# Fitting a minibinder to a DUF4890 domain-containing protein

How do you grip a surface where greasy side chains lie among charged ones? A binder has to cover the nonpolar groups while leaving each charge either a partner or access to water. That is the problem posed by this largely helical site on a DUF4890 domain-containing protein from Paludibacter.

Here is the target: MKAIKYTIIIVFSLLSNLISAQNKGNSSKVDEMHAQKWQYMVEQSDLSQKEVELIQPVFMEYEKAVWKQHAKNREFFRSARNKDKNVKPNYSELNDCYAEIELIQAQQFKAYHLKLRKLLSPEILYKYYKAEREFKRKLLQDYPGRTGHGERH

And here is our starting minibinder, 83 residues long: MVESLLEYVRKFRREDDAAARAFLNGIFLYAGVTIADLDRLIASTENSPNYDDEDREFLLSYARRFREALENGEPVEFLFDDE

Here is the predicted structure of the unmutated complex.
């Protein structure tokens, strides 16, 4: 069971990198991060083989959309900020942007949730979201000096 | 296994520093980092023996700037371009 899961994940990650050849650099490195996060999610949520197959495309679509939206948000803030320090920013646009970003993020997550809840039992979905929160926390931890051997979960 | 921020910084800095800052900004916003999180990250990064000084200082400089913004109530969404 675990060996089959990791084989499928490895193959998908390799295919994803090949498909992304035109968008070199940042796109390739972000694809690696998504692949590593997916491996963490599968292991920590105890997803079955069937669940892995059903959820992986939904996960990848969501994570890529979120990361792409982050880049759009940064460019919007850059455009609304004036390079001349003596010129005030357009505060109306900045305020509207803050509100719009919150709405877009909520809409993206709600759409993701609605797809996941059709495919996962409530108990597994709860574990899945717990694994999500744990991944975010672990990403901020010191490594490899402290946790190089800490994979003993 | 979850790779550390310092590993990602090293990977992105091979391309350019602006890409690395954009990545750090995205991760910090994504994770909803707090001042307490940043204090722990700064302390552990300062003492990490496994990274060269340039990558370490890059991460520390950004984390300290982000911490300052949170402490002062400054918008953190603007912390992606230091020009």
């Amino acid at each position: 069971m675990k060996a089959i899961k990791y084989t499928i994940i490895i193959v998908f990650s390799l295919l994803s990198n090949l498909i992304s050849a035109q968008n070199k650099g940042n796109s390739s490195k972000v694809d690696e991060m998504h692949a590593q996060k997916w491996q963490y999610m599968v292991e920590q949520s105890d997803l079955s083989q069937k669940e892995v197959e059903l959820i992986q495309p939904v996960f990848m679509e969501y994570e890529k959309a979120v990361w792409k939206q982050h880049a759009k948000n940064r460019e919007f803030f850059r455009s609304a900020r004036n390079k001349d320090k003596n010129v005030k920013p357009n505060y109306s646009e900045l305020n509207d942007c803050y509100a719009e970003i919150e709405l877009i993020q909520a809409q993206q997550f709600k759409a993701y949730h609605l797809k996941l809840r059709k495919l996962l039992s409530p108990e597994i979905l709860y574990k899945y979201y717990k694994a999500e929160r744990e991944f975010k926390r672990k990403l901020l931890q010191d490594y490899p000096g402290r946790t190089g051997h800490g994979e003993r979960h | 296994m979850v790779e550390s921020l310092l590993e990602y910084v090293r990977k992105f800095r091979r391309e350019d520093d602006a890409a690395a800052r954009a990545f750090l900004n995205g991760i910090f916003l994504y994770a909803g980092v707090t001042i307490a999180d940043l204090d722990r990250l700064i302390a552990s990064t300062e003492n990490s023996p496994n990274y060269d000084d340039e990558d370490r200082e890059f991460l520390l400089s950004y984390a300290r700037r982000f911490r300052e913004a949170l402490e002062n109530g400054e918008p953190v969404e603007f912390l992606f371009d230091d020009e």

However believable they look, all the structures and binding effects here are computed, not measured. We compare each mutant with the baseline, the best design so far.

## 1. L5Q+G26D

With L5Q+G26D, predicted binding is weaker. In the baseline, binder Leu5 grazes target Leu139 and Leu140, and binder Gly26 lies near target Trp67 and His70. Polar groups may be unwelcome there, but the mutant cannot be placed reliably, so that is a guess. We keep neither mutation.

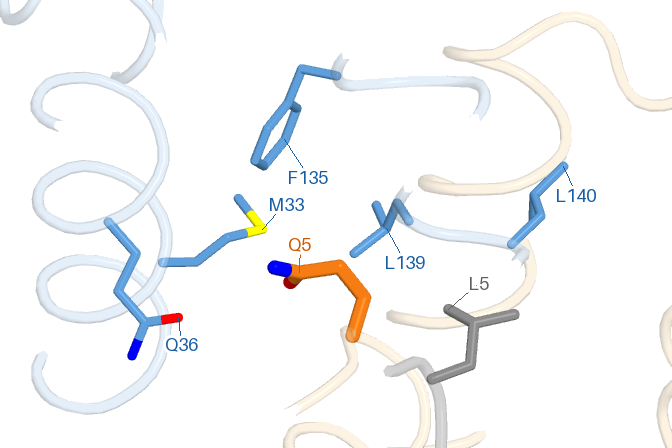
L5Q laid onto the baseline pose, with the old side chain gray, the new one orange, and target residues including Leu139 and Leu140 blue. Throughout, dashed lines are the polar contacts of just the one model drawn; the text goes by what most predictions agree on, which may be fewer bonds.

## 2. Y8W+K11E+E77D

Y8W+K11E+E77D leaves predicted affinity about the same, so the baseline stands. Binder Trp8 still covers target Met33, but lacks tyrosine's hydrogen bond to target Gln36. K11E removes a salt bridge to target Glu32, and E77D lets go of target Phe77. Gains and losses may cancel.

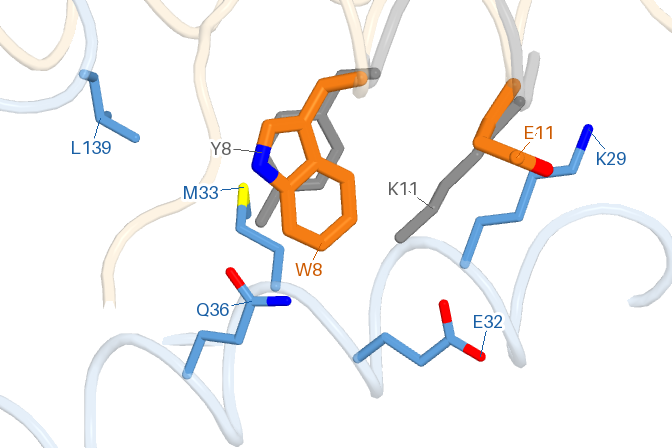
Y8W+K11E beside target Lys29, Glu32, Met33 and Gln36.

## 3. E7Y+Y30F+D81F

Predicted binding hardly changes with E7Y+Y30F+D81F, and nothing carries forward. Without its hydroxyl, binder residue 30 loses hydrogen bonds to target Lys37 and Glu132. In a shifted pose, binder Tyr7 hydrogen-bonds to target Glu32, while D81F trades a salt bridge for packing around target Phe77 and Arg78, perhaps in compensation.

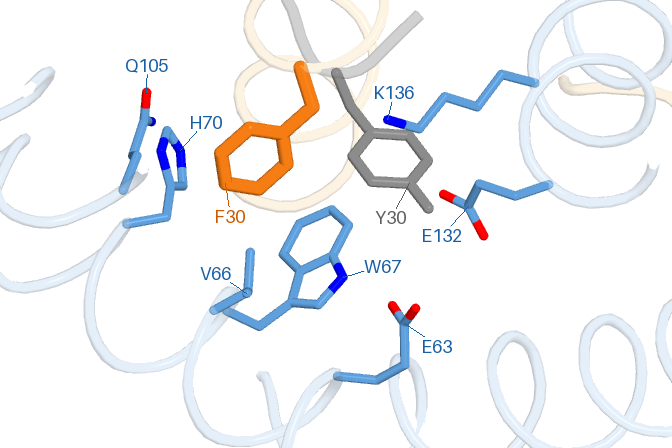
Y30F with target Val66, His70, Glu132 and Lys136.

## 4. Y30H+E77D+F78T

Y30H+E77D+F78T is predicted to boost binding and becomes the baseline. Binder His30 stays against target Val66 and Lys136, but hydrogen-bonds to target Glu63 instead of Lys37 and Glu132. Both mutated loop residues still touch target Phe77. The smaller polar ring may fit better, though we cannot separate the three mutations.

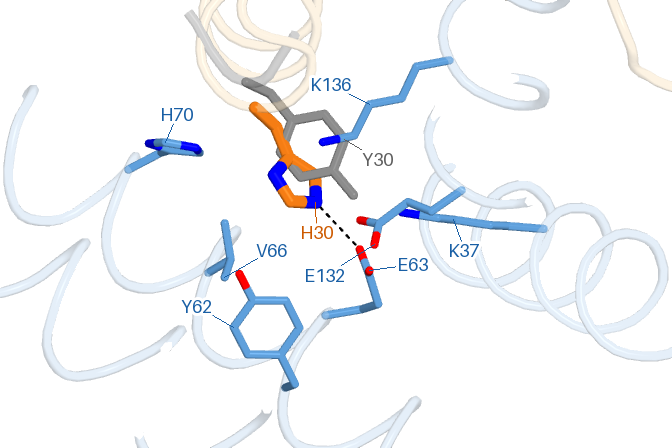
Y30H among target Lys37, Glu63, Val66 and Glu132.

## 5. Y8V+H30Y

Predicted affinity is far lower for Y8V+H30Y, which we discard. Binder Tyr8 ordinarily rests on target Met33 and Leu139, and valine probably cannot reach as far; binder His30's bond to target Glu63 is also at stake. With no dependable model of the complex, the cause stays uncertain.

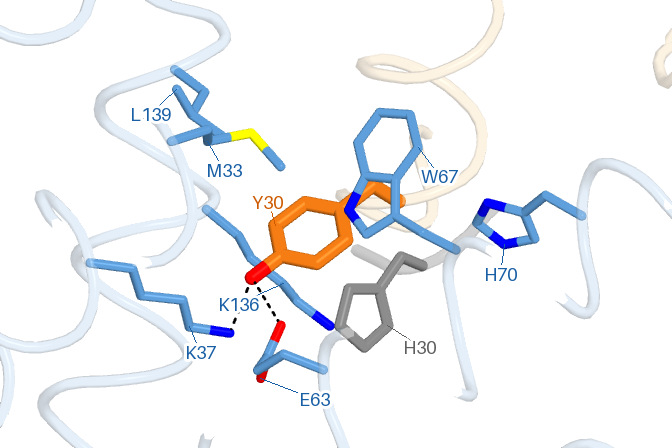
H30Y near target Lys37, Glu63 and Trp67.

## 6. Y8W+A22E

Y8W+A22E gives stronger predicted binding, and we keep both mutations. Binder Trp8 exchanges tyrosine's hydrogen bonds for a broad face across target Glu32, Met33 and Gln36. In the binder's second helix, A22E turns simple contact with target Arg74 into a salt bridge. Since Y8W also appears in a neutral mutant, the charge pair is a tempting but unproven explanation.

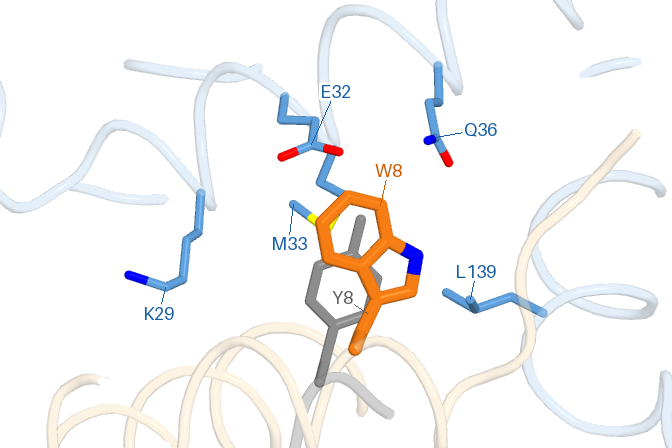
Y8W against target Glu32, Met33 and Gln36.

## 7. F12I+I27V

For F12I+I27V, predicted affinity is higher, giving a new baseline. Binder Ile12 retains target Lys29 but releases Val30, which binder Phe23 now reaches. Binder Val27 keeps isoleucine's target partners, Met33, Trp67 and Leu139. Trimming these side chains may let the helices settle more comfortably.

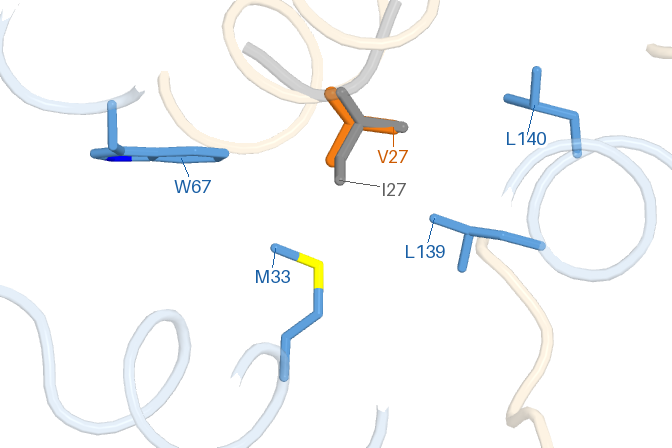
I27V facing target Met33, Trp67 and Leu139.

## 8. E3M+L29Q

E3M+L29Q is predicted to diminish binding, so we set it aside. Binder Met3 removes a like-charge encounter with target Glu32 but sacrifices a hydrogen bond to target Gln36. Binder Gln29 touches target His70 as leucine does, while binder Asn25 loses its hydrogen bond to target Arg74. Those polar losses may outweigh the relief.

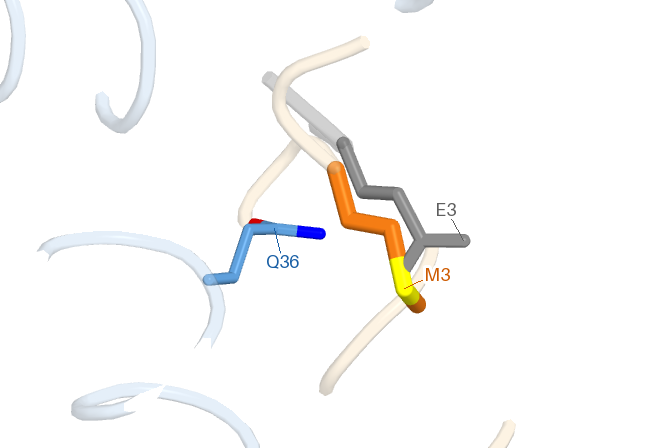
E3M next to target Gln36.

## 9. L29Q+A31F

With L29Q+A31F, predicted binding is much weaker, and the baseline holds. Before mutation, binder Leu29 leans on target His70, and binder Ala31 just brushes target Lys136 and Leu140. The mutant has no trustworthy placement, so contacts cannot explain the drop.

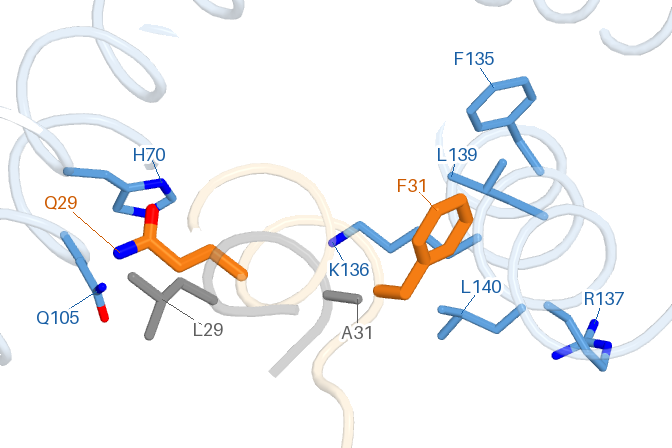
L29Q+A31F laid onto the baseline pose, with target His70, Phe135, Lys136 and Leu140.

## 10. I12V+A31F

I12V+A31F has higher predicted affinity and takes over as the baseline. Binder Val12 still meets target Lys29. Binder Phe31 reaches well beyond alanine, to target Lys37, Phe135, Lys136 and Leu139, although binder Glu22 loses its salt bridge. Lysine's hydrocarbon stem can make a good wall for a ring. Notice that A31F also belongs to the previous mutant: its value apparently depends on its company.

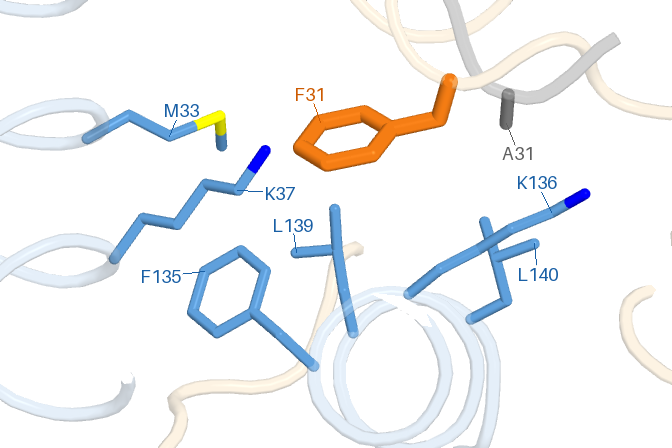
A31F among target Lys37, Phe135, Lys136 and Leu139.

## 11. V2L+F23Y

V2L+F23Y is predicted to diminish binding sharply, and we drop it. Binder Leu2 loses valine's contact with target Leu139. Binder Phe23 nestles against target Lys29, Val30 and Met33, whereas tyrosine only skims that region. Either enlargement could spoil a close fit, and a hydroxyl is costly to bury without a partner.

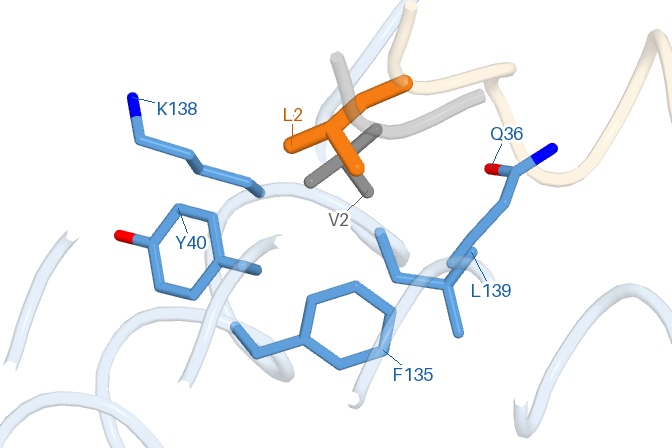
V2L with target Tyr40, Phe135, Lys138 and Leu139.

## 12. V2Y+S44Y

Predicted affinity is lower with V2Y+S44Y, so neither stays. Binder Tyr2 finds a hydrogen bond to target Glu43 but abandons target Phe135, Lys138 and Leu139. S44Y swaps a hydrogen bond to target Asp142's backbone for contact with its neighbors. The new interactions seem not to repay the old.

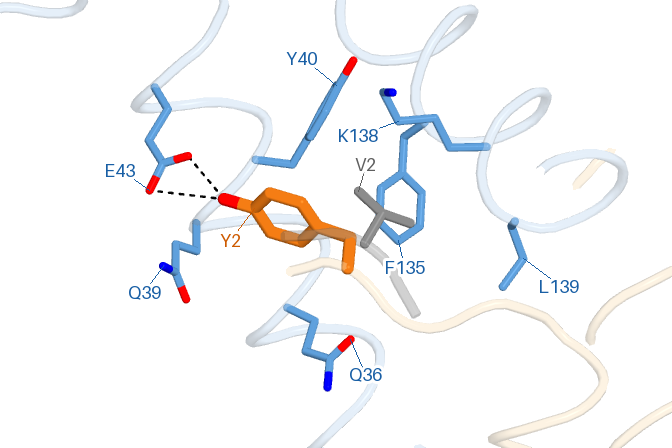
V2Y near target Tyr40, Glu43 and Phe135.

## 13. F31L+G73I

F31L+G73I makes predicted binding weaker, leaving the baseline in place. Binder Leu31 picks up target Leu140 but no longer reaches Lys37 or Phe135. Binder Ile73 makes no lasting target contact. The missing ring is the natural suspect, although replacing a loop glycine could also strain the binder.

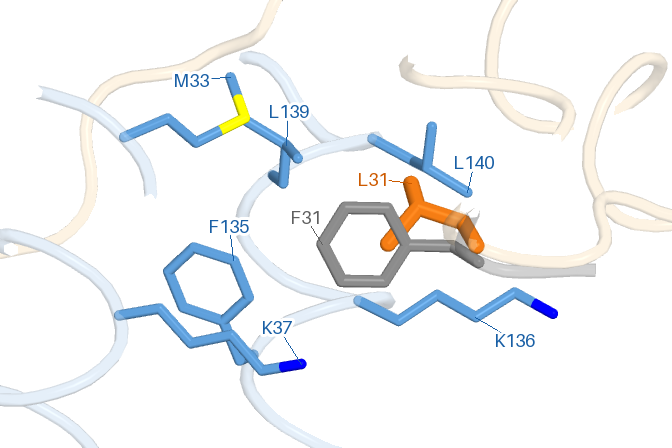
F31L beside target Lys37, Phe135 and Leu140.

## 14. W8L+H30Y

For W8L+H30Y, predicted binding is far weaker, and we retain neither. Binder Tyr30 looks well connected, keeping a hydrogen bond to target Glu63 and adding one to Lys37. It also touches target Met33, but binder residues 8, 23 and 27 all lose that methionine. I infer that extra hydrogen bonding cannot rescue disrupted nonpolar packing here.

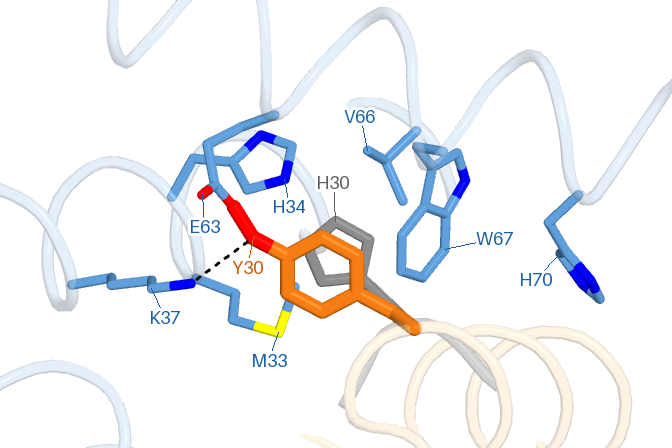
H30Y among target Met33, Lys37, Glu63 and Trp67.

## 15. N25L+L29Q

With N25L+L29Q, predicted binding is stronger, and this becomes our baseline. Binder Leu25 lies against target Arg74 in place of asparagine's hydrogen bond, and binder Gln29 now supplies that bond while staying on target His70. The pose shifts, and binder Glu22 forms salt bridges with target Arg74 and Arg78. Given the earlier losses in mutants carrying L29Q, glutamine may need this neighbor.

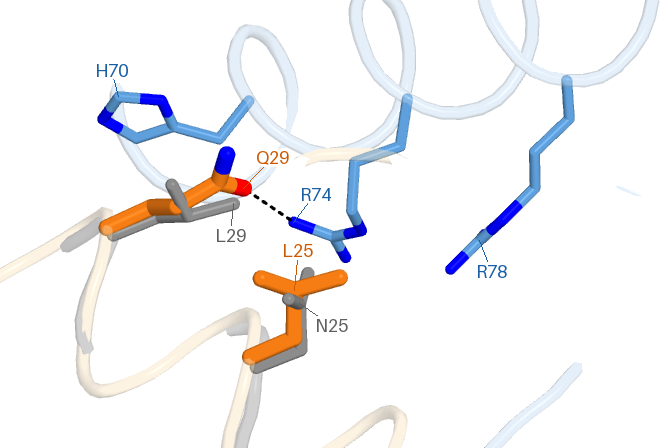
N25L+L29Q with target His70, Arg74 and Arg78.

## 16. L41F+D77E

Predicted affinity is essentially unchanged by L41F+D77E, so the baseline remains. Binder Phe41 meets target Leu140 just as leucine does. The longer binder Glu77 adds target Asn73 and Phe77 to its Arg74 contact, but binder Lys11 loses its salt bridge to target Glu32, possibly offsetting any gain.

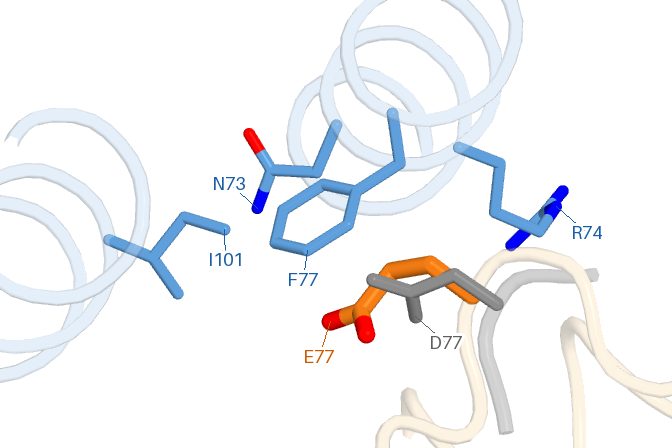
D77E near target Asn73, Arg74 and Phe77.

## What this target wants

The best design overall is mutant 15, with a confidently modelled interface and far stronger predicted binding than the start. It carries Y8W+F12V+A22E+N25L+I27V+L29Q+Y30H+A31F+E77D+F78T.

Its sequence is: MVESLLEWVRKVRREDDAAAREFLLGVFQHFGVTIADLDRLIASTENSPNYDDEDREFLLSYARRFREALENGEPVDTLFDDE

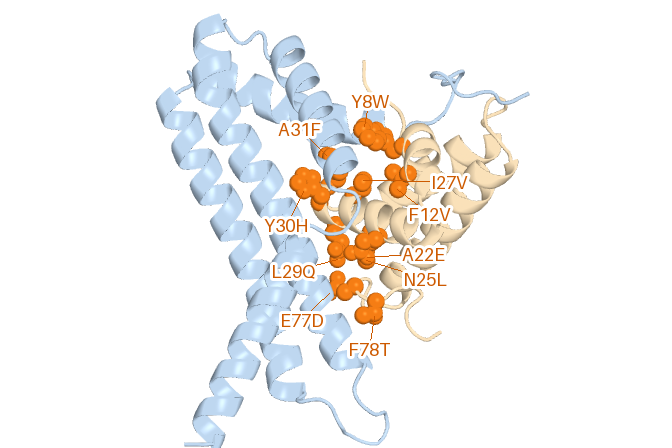
The final complex, with the target pale blue, the binder pale orange, and side chains that differ from the start as orange spheres.

The predictions favor a nonpolar cover over target Met33, built from binder Trp8, Phe23, Val27 and Phe31. That last ring also reaches target Phe135 and Leu139, as does the compact binder Val2, while a small hydrophobe suffices at binder position 12. Around this core they favor matched polar groups: binder His30 for target Glu63, binder Glu22 for target Arg74 and Arg78, and binder Gln29 together with Leu25 at target Arg74.

Because mutations come in groups, the warnings are tentative. On the binder, the predictions disfavor enlarging Val2, adding a hydroxyl to Phe23, shrinking Phe31, making positions 5 and 26 both polar, or pairing a nonaromatic residue 8 with Tyr30. They favor preserving the snug nonpolar fit first, then giving the surrounding charges their partners.